Mutating a nanobody against an archaeal type IIA topoisomerase

The target was the A subunit of a type IIA topoisomerase (DNA gyrase/topo II, topoisomerase IV) from Euryarchaeota, possibly a single domain of it.

Target sequence: MGSYFRGDVLLAPLCIAPGRGQKTRPVVVLATRGRSDLVVSPVSGSPPFEGPVVPLSLTDFSEGGLALSGDSYLLTTRICTIRAADVVGKKGRLSEEAIRELLP

Starting nanobody, numbered sequentially along the chain: QVQLQESGGGLVQPGGSLRLSCAASGSISGFNVMGWYRQAPGKQREQVATIMKSGRTHYADSVKGRFTISRDNAKNTVYLQMNSLKPEDTAVYYCNALNIYGDGGTENSWGQGTQVTVSS

The two are predicted to dock like this:
């Protein structure tokens, strides 16, 4: 499948400072836009200092998951749009319960 | 839009307790995520406790076992029960409310803060 869906956990290059190097990071798909674009939130193993802190636990993942031994956090202040073509790979998927809780 | 109003701060002795409240304005049913953060003078704001609409919670290590977050979704109100207070808990405490929408948009609101001072 070349398609990605809301709740998928992917590896993708992030949109960081313009003209600066990109860094591949885990992201959660929040929405799809058109045929080729994804709205994503990065995932971090450390809580953001200034908040908001949106924790993901092991029970929030139905497949694979990135933080198999620890907590992860959505970085909601860094939500951005990426192209599906730039996705490096799929790492897993949030559980349906987590998707409903986070993304009503 | 949404306005958050904290209350319940004050001066308390070490070992004492306080209960903070934060009311969100409007008729909106609860936010996806609500929480308490604190900032001491000259320091970065840090997470204290977060609670999901489902009731699931997360605490900073420094407050686990002493602080309890709860929420009343019908009132769009979040509470922080602070027990066994220490001088290190002295800070301005801020309420936060966050929604993440299906299109990836967010609504993120912060209160003005309430002072908690723990001193002999």
């Amino acid at each position: 499948m070349g398609s990605y869906f809301r709740g998928d956990v992917l590896l993708a290059p992030l949109c960081i400072a313009p003209g600066r190097g990109q860094k591949t990071r885990p992201v959660v798909v929040l929405a799809t836009r058109g045929r080729s674009d994804l709205v994503v939130s990065p995932v971090s193993g450390s809580p953001p200092f200034e908040g908001p802190v949106v924790p993901l636990s092991l029970t929030d993942f139905s497949e694979g998951g990135l933080a198999l031994s620890g907590d992860s956090y959505l970085l909601t202040t860094r939500i951005c749009t990426i192209r599906a073509a730039d996705v490096v790979g799929k790492k897993g998927r949030l559980s349906e319960e987590a998707i409903r809780e986070l993304l009503p | 839009q949404v306005q958050l109003q904290e209350s319940g701060g004050g001066l308390v002795q070490p070992g004492g307790s306080l209960r903070l409240s934060c009311a969100a304005s409007g008729s909106i049913s609860g936010f996806n995520v609500m929480g308490w953060y604190r900032q001491a003078p000259g320091k970065q704001r840090e997470q204290v406790a977060t609670i999901m609409k489902s009731g699931r919670t997360h605490y900073a290590d420094s407050v686990k076992g002493r602080f309890t977050i709860s929420r009343d979704n019908a009132k769009n109100t979040v509470y922080l029960q602070m027990n066994s207070l220490k001088p290190e808990d002295t800070a301005v405490y801020y309420c936060n409310a966050l929604n993440i929408y299906g299109d990836g948009g967010t609504e993120n609101s912060w209160g003005q803060g309430t002072q908690v001072t723990v001193s002999s």

All structures and effects on binding described here were computed rather than measured.

Once Met52His+Gly102Lys was introduced, the nanobody became a much weaker predicted binder than the starting design. Met52, in CDR2, had rested against target Glu101 and Leu102, while Gly102, in CDR3, had grazed target Arg6, Leu30 and Ala31. The mutant could not be placed reliably on the target, so its contacts were unknown, and the starting design remained the current lead.

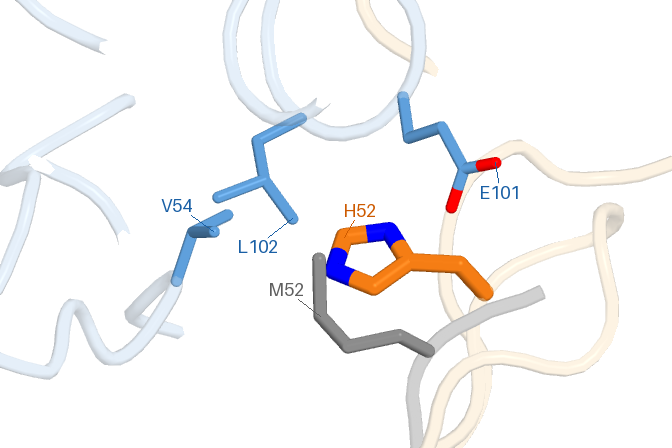
Met52His beside target Val54, Glu101 and Leu102, with the old side chain in gray, the new one in orange and target residues in blue. Only one of the repeated predictions is pictured each time, with dashes for its possible hydrogen bonds; the discussion ignores those that don't recur across predictions.

In the Asn32Ile+Gly104Lys mutant, predicted binding was far weaker than in the current lead. Asn32 of CDR1 had lain against target Pro104, and Gly104 of CDR3 had skimmed target Leu30, Ala31, Val39 and Ile79. No dependable complex emerged. A charged lysine may have suited that nonpolar patch poorly, although either mutation could have been responsible.

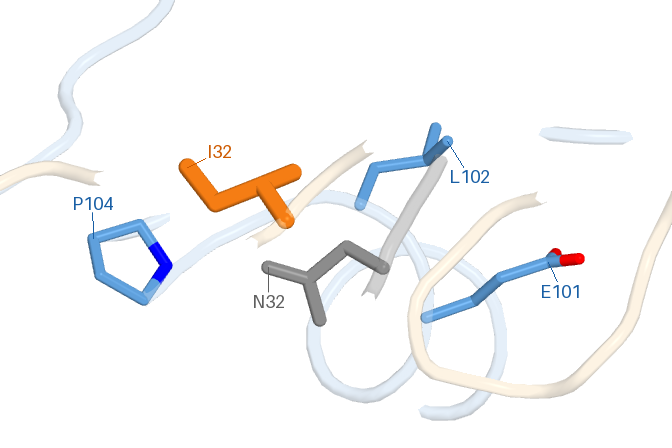
Asn32Ile with target Glu101, Leu102 and Pro104.

Computationally, the nanobody carrying His58Asn+Ile100His bound much less favorably than the current lead. His58 in CDR2 had contacted target Pro55 and Tyr73, hydrogen bonding to the latter, and Ile100 in CDR3 had met target Leu103. The mutations removed a ring at one site and added polarity at the other, leaving the binding orientation uncertain.

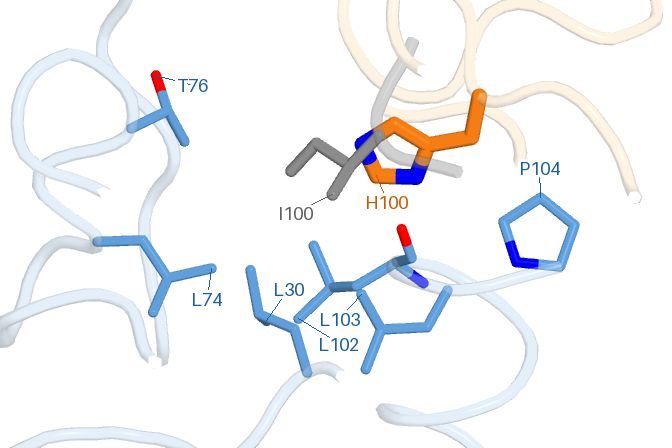
Ile100His, overlaid on the earlier pose, among target Leu30, Thr76, Leu102, Leu103 and Pro104.

Per the model, His58Ile+Asp103Tyr lowered affinity. Ile58 still touched target Pro55 but lost both the packing and the hydrogen bond with target Tyr73. In CDR3, Tyr103 kept the hydrogen bond to target Arg33, which came from the nanobody's backbone. The loss at position 58 was therefore the likelier cause.

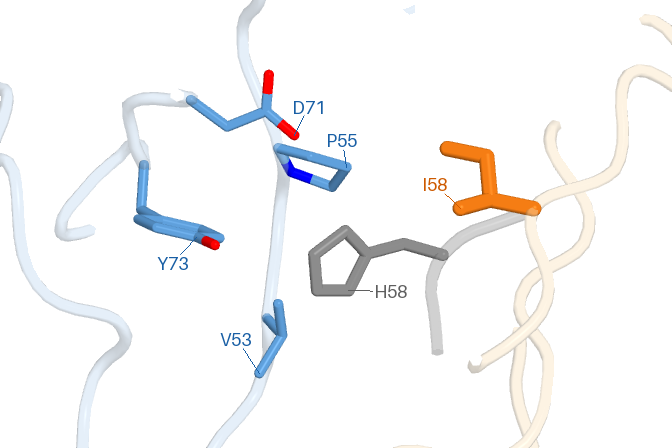
His58Ile with target Val53, Pro55, Asp71 and Tyr73.

With Arg56Glu+Asp103Thr in place, the nanobody became a weaker predicted binder. Arg56 in CDR2 had formed salt bridges with target Asp60 and Glu101; glutamate instead set a negative charge beside that same Glu101, probably turning attraction into repulsion. Thr103 preserved the backbone bond to target Arg33, but framework Arg45 lost its hydrogen bond to the backbone of target Glu50.

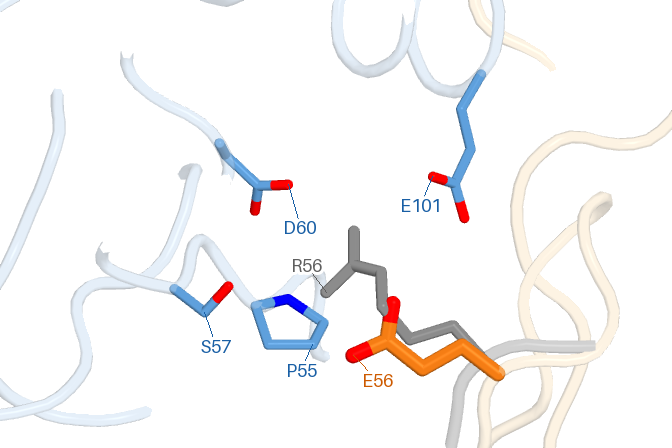
Arg56Glu with target Pro55, Ser57, Asp60 and Glu101.

In the Asn32Thr+Gly105Ser mutant, modelled binding was stronger than in the current lead. Thr32 gave up the asparagine's packing against target Pro104 and only brushed target Glu101 and Leu102. Position 105, in CDR3, made no lasting contact before or after. The contacts did not explain the gain, but both mutations were carried forward in the new lead.

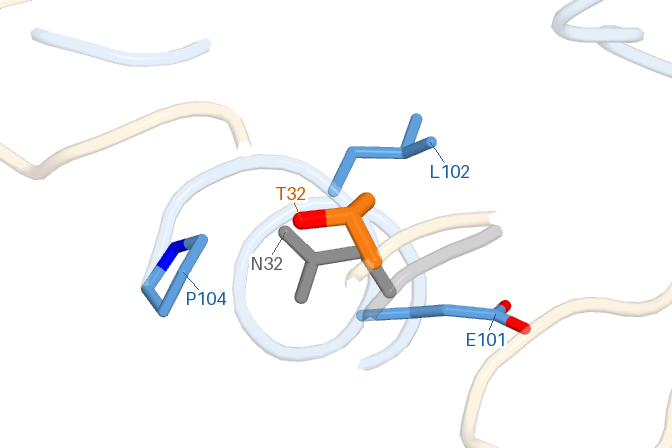
Asn32Thr with target Glu101, Leu102 and Pro104.

Computationally, the nanobody carrying Ser54Asn+Gly102Asn bound less favorably than the current lead. Asn54 in CDR2 kept the serine's hydrogen bond and packing with target Glu101, and Asn102 gained a hydrogen bond to target Arg6. However, framework Tyr37 lost its packing against target Glu50, Gly51 and Val53, which may have outweighed the local gain.

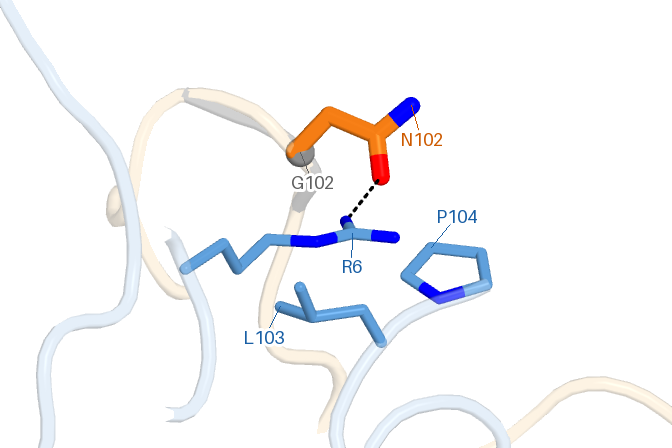
Gly102Asn with target Arg6, Leu103 and Pro104.

According to the model, Arg56Phe+Ile100Ser sharply lowered affinity. Arg56 had bonded to the backbone of target Pro55 and paired with target Asp60 and Glu101, whereas Ile100 made only glancing contacts in the current lead. The mutant had no trustworthy placement, but phenylalanine cannot form salt bridges, so loss of the arginine was a plausible cause.

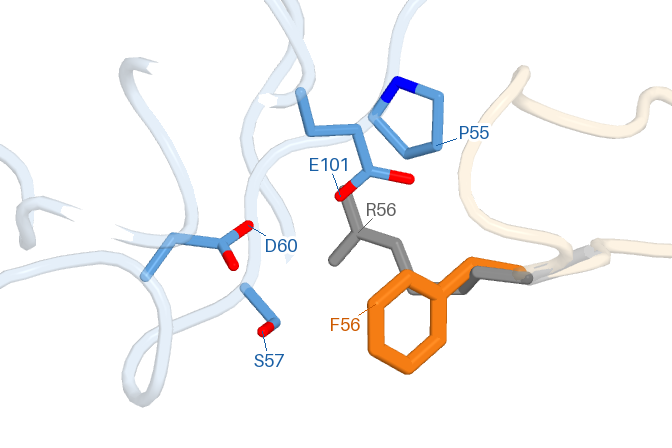
Arg56Phe, overlaid on the earlier pose, with target Pro55, Ser57, Asp60 and Glu101.

Once Ser54Gly+His58Tyr was introduced, the nanobody became a far weaker predicted binder. Glycine removed the hydroxyl beside target Glu101, and tyrosine put a larger ring where histidine had fitted against target Pro55 and Tyr73. With no reliable structure for the complex, the two effects could not be separated.

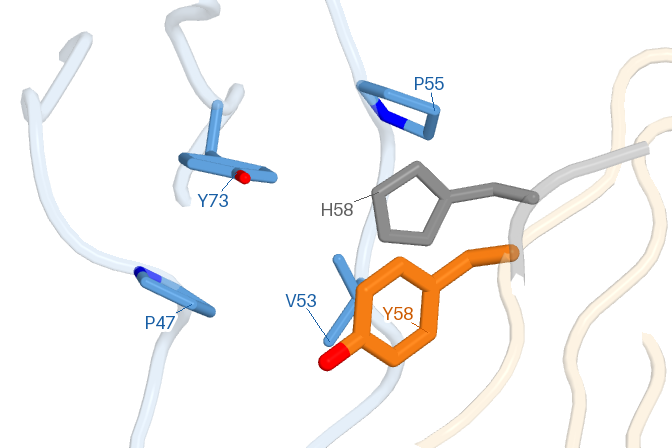
His58Tyr with target Pro47, Val53, Pro55 and Tyr73.

In the Ser54Tyr+Asp103Ile mutant, computed binding was much weaker than in the current lead. Ser54 had hydrogen bonded to target Glu101, while Asp103 had lightly touched target Ala31, Arg33 and Val39. The mutant found no convincing orientation, perhaps because tyrosine was too bulky for the serine's place.

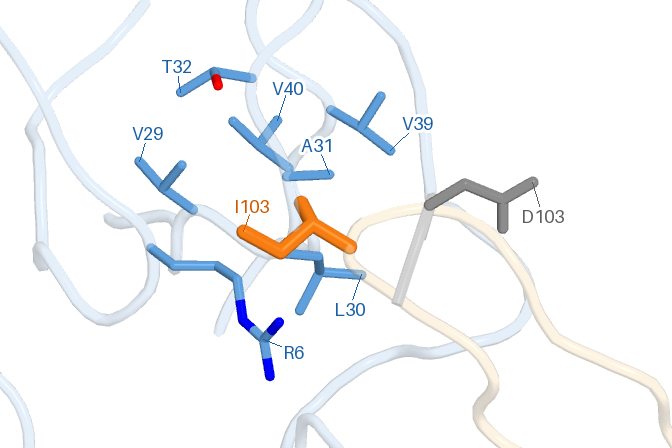
Asp103Ile, overlaid on the earlier pose, near target Arg6, Leu30, Ala31 and Val39.

Computationally, the nanobody carrying Met52Arg+Gly102Arg bound more favorably than the current lead. Arg52 retained the methionine's packing against target Glu101 and Leu102, and added salt bridges to target Asp60 and Glu101 and a hydrogen bond to the backbone of target Pro55. Arginine can do both jobs because its long aliphatic stem ends in a charged group. The backbones of nanobody Lys53 and Ser54 also gained bonds to target Glu101, while nanobody Arg56 exchanged its links with target Pro55 and Glu101 for one with target Ser57.

Arg102 hydrogen bonded to the backbone of target Pro104, although it lay near the like charge of target Arg6. The contacts thus pointed to Arg52 as the larger contributor, without isolating it. This mutant became the current lead.

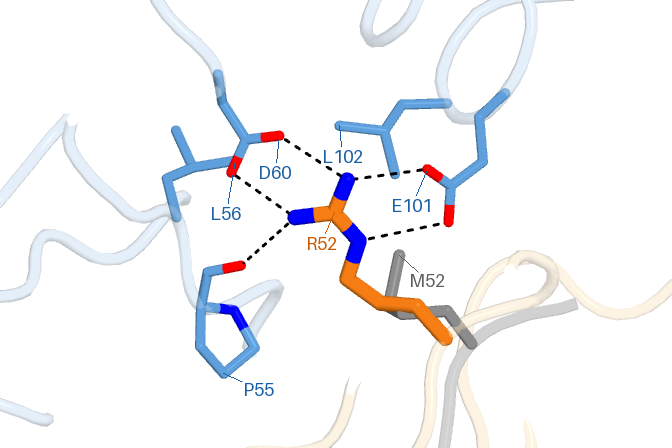
Met52Arg with target Pro55, Leu56, Asp60, Glu101 and Leu102.

Per the model, Asn99Arg+Thr106Ala, both in CDR3, boosted affinity. Neither residue at position 99 held a steady contact with the target, and Ala106 merely grazed target Ile79, as threonine had. The interface offered no evident reason for the improvement. Both mutations joined the current lead.

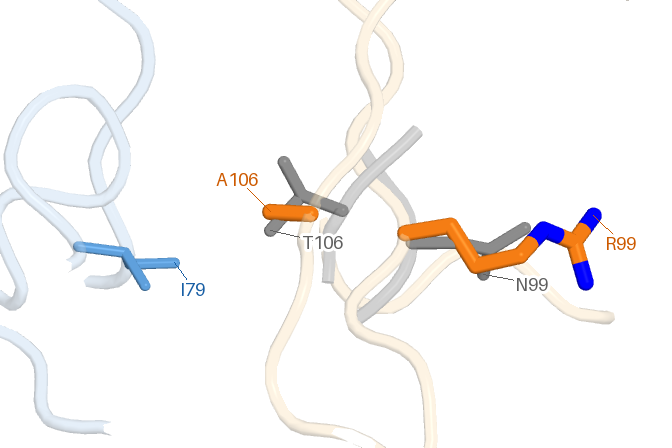
Thr106Ala and Asn99Arg with target Ile79.

With Thr50Phe+Arg52His introduced, the nanobody became a much weaker predicted binder. His52 lay against target Val54 and Leu102 but made none of the arginine's salt bridges. Position 50 in CDR2 moved from target Pro55 to target Pro52 as the whole nanobody shifted, and framework Tyr37 lost its hold on target Pro52 and Val53. Lost charge and added bulk may both have contributed.

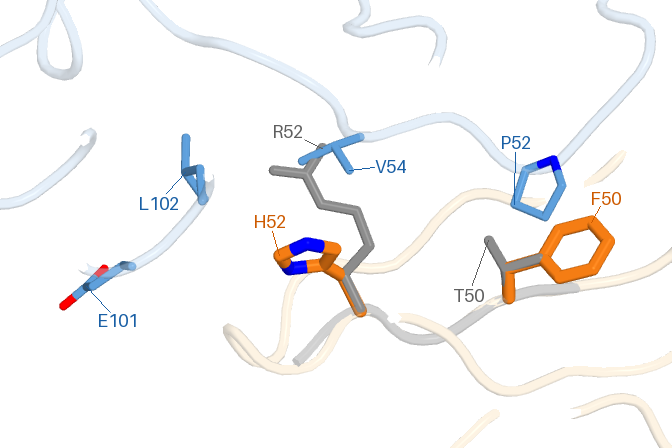
Arg52His and Thr50Phe, with the old binder overlaid on the new pose, beside target Pro52, Val54, Glu101 and Leu102.

In the Arg52Asn+Ile100Val mutant, predicted binding was far weaker than in the current lead. The short, neutral Asn52 scarcely reached target Glu101 and Leu102. The salt bridges disappeared, as did the backbone bonds from nanobody Lys53 and Ser54 to target Glu101. Val100 made firmer contacts than isoleucine had, against target Thr76, Ile79 and Pro104, but these apparently could not compensate.

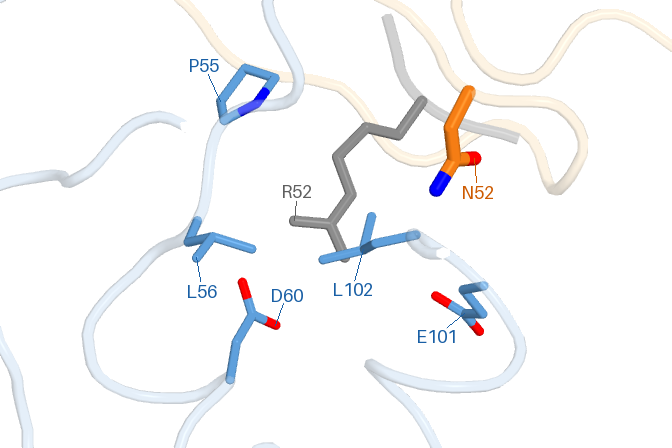
Arg52Asn with target Pro55, Leu56, Asp60, Glu101 and Leu102.

Computationally, the nanobody carrying Thr32Asp+Val33Leu in CDR1 bound less favorably than the current lead. Thr32 had by now settled against target Leu102; aspartate loosened that contact and brought a possibly unwelcome negative charge toward target Glu101. Leu33 met target Val54 more fully than valine had, but elsewhere nanobody Lys53 and His58 lost hydrogen bonds to target Glu101 and Tyr73, respectively.

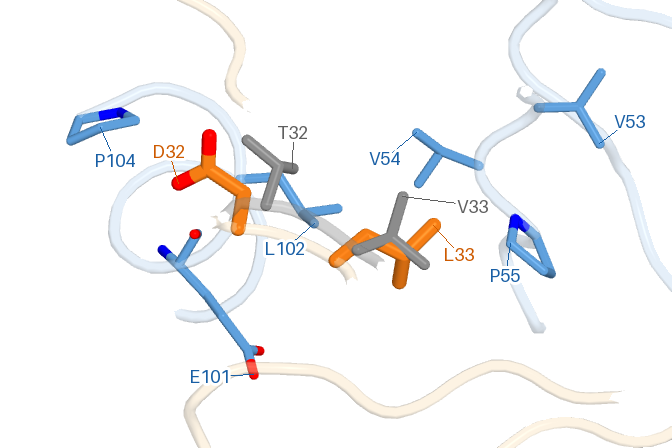
Val33Leu and Thr32Asp with target Val53, Val54, Glu101, Leu102 and Pro104.

According to the model, Ser54Asp+Gly104Gln greatly lowered affinity. Asp54 kept its backbone bond to target Glu101, but replaced the serine's side-chain hydrogen bond with a like charge. Gln104 nestled against target Leu30, Ala31 and Val39 and hydrogen bonded to target Arg33. Repulsion at position 54 seemed the likelier cause, despite the added CDR3 contacts.

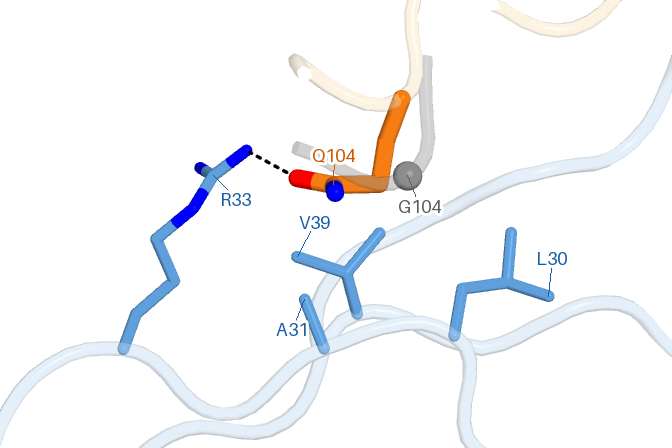
Gly104Gln with target Leu30, Ala31, Arg33 and Val39.

Once His58Arg+Leu98Tyr was introduced, the nanobody became a far weaker predicted binder. His58 had packed against target Pro55, Asp71 and Tyr73, hydrogen bonding to the last two. Arg58 lost the packing against that tyrosine but kept the bond to it, formed a salt bridge with target Asp71 and bonded to the backbone of target Leu56. In CDR3, Tyr98 added target Pro52 and Val54 to the leucine's contact with target Thr76. These seemingly richer contacts did not account for the loss.

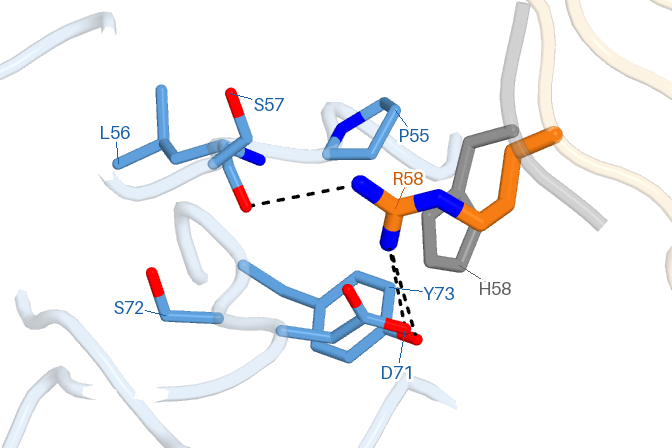
His58Arg with target Pro55, Leu56, Asp71 and Tyr73.

In the Thr50Tyr+Arg52Met mutant, modelled binding was much weaker than in the current lead. The restored methionine touched target Pro55 and Glu101 but could form no salt bridges. Tyr50 reached target Val53 as well as Pro55, while nanobody Tyr37, Lys53 and Arg56 lost contacts with target Pro52, Glu101 and Thr59, respectively. The result again suggested a role for the charge at position 52, although the bulky tyrosine may have shared the blame.

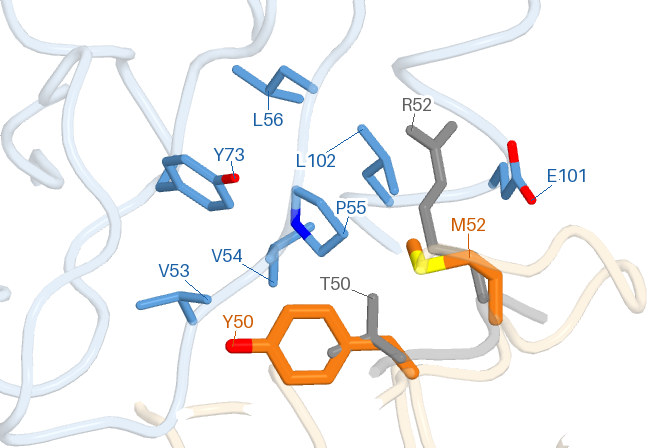
Arg52Met and Thr50Tyr with target Val53, Pro55, Tyr73, Glu101 and Leu102.

The best design overall carried Asn32Thr+Met52Arg+Asn99Arg+Gly102Arg+Gly105Ser+Thr106Ala. It was predicted to bind far better than the starting nanobody, and its interface was modelled with confidence.

Final sequence: QVQLQESGGGLVQPGGSLRLSCAASGSISGFTVMGWYRQAPGKQREQVATIRKSGRTHYADSVKGRFTISRDNAKNTVYLQMNSLKPEDTAVYYCNALRIYRDGSAENSWGQGTQVTVSS

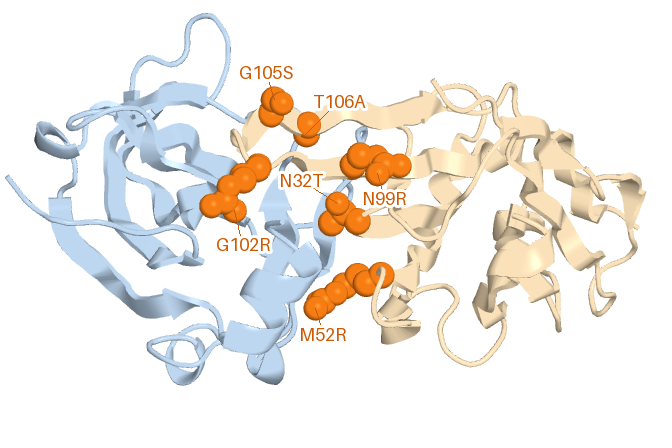
The whole final complex, with the target in pale blue, the nanobody in pale orange and the side chains that differ from the start as orange spheres.

Taken together, the predictions favored a binder whose CDR2 complemented the acidic patch at target Asp60 and Glu101. This meant long, positive arginines at binder positions 52 and 56 and a small hydrogen-bonding serine at 54. They also favored histidine at 58, against target Pro55, Asp71 and Tyr73, and a compact threonine at 50. Framework Tyr37, Arg45 and Trp110, which were never mutated, held the target stretch from Glu50 to Val53. Around this core, binder Thr32 met target Leu102, binder Leu98 met target Thr76, and binder Arg102 met target Pro104. Binder Arg99, Ser105 and Ala106 accompanied gains with little or no direct contact.

The predictions disfavored acidic side chains near target Glu101, at binder positions 32, 54 and 56, as well as shorter, neutral residues at 52, aromatic ones at 50, and every replacement tried for Ser54 or His58. Extra CDR3 contacts did not rescue mutants that disturbed these CDR2 residues. Because the mutations always came in pairs, each preference for a single position remained an inference.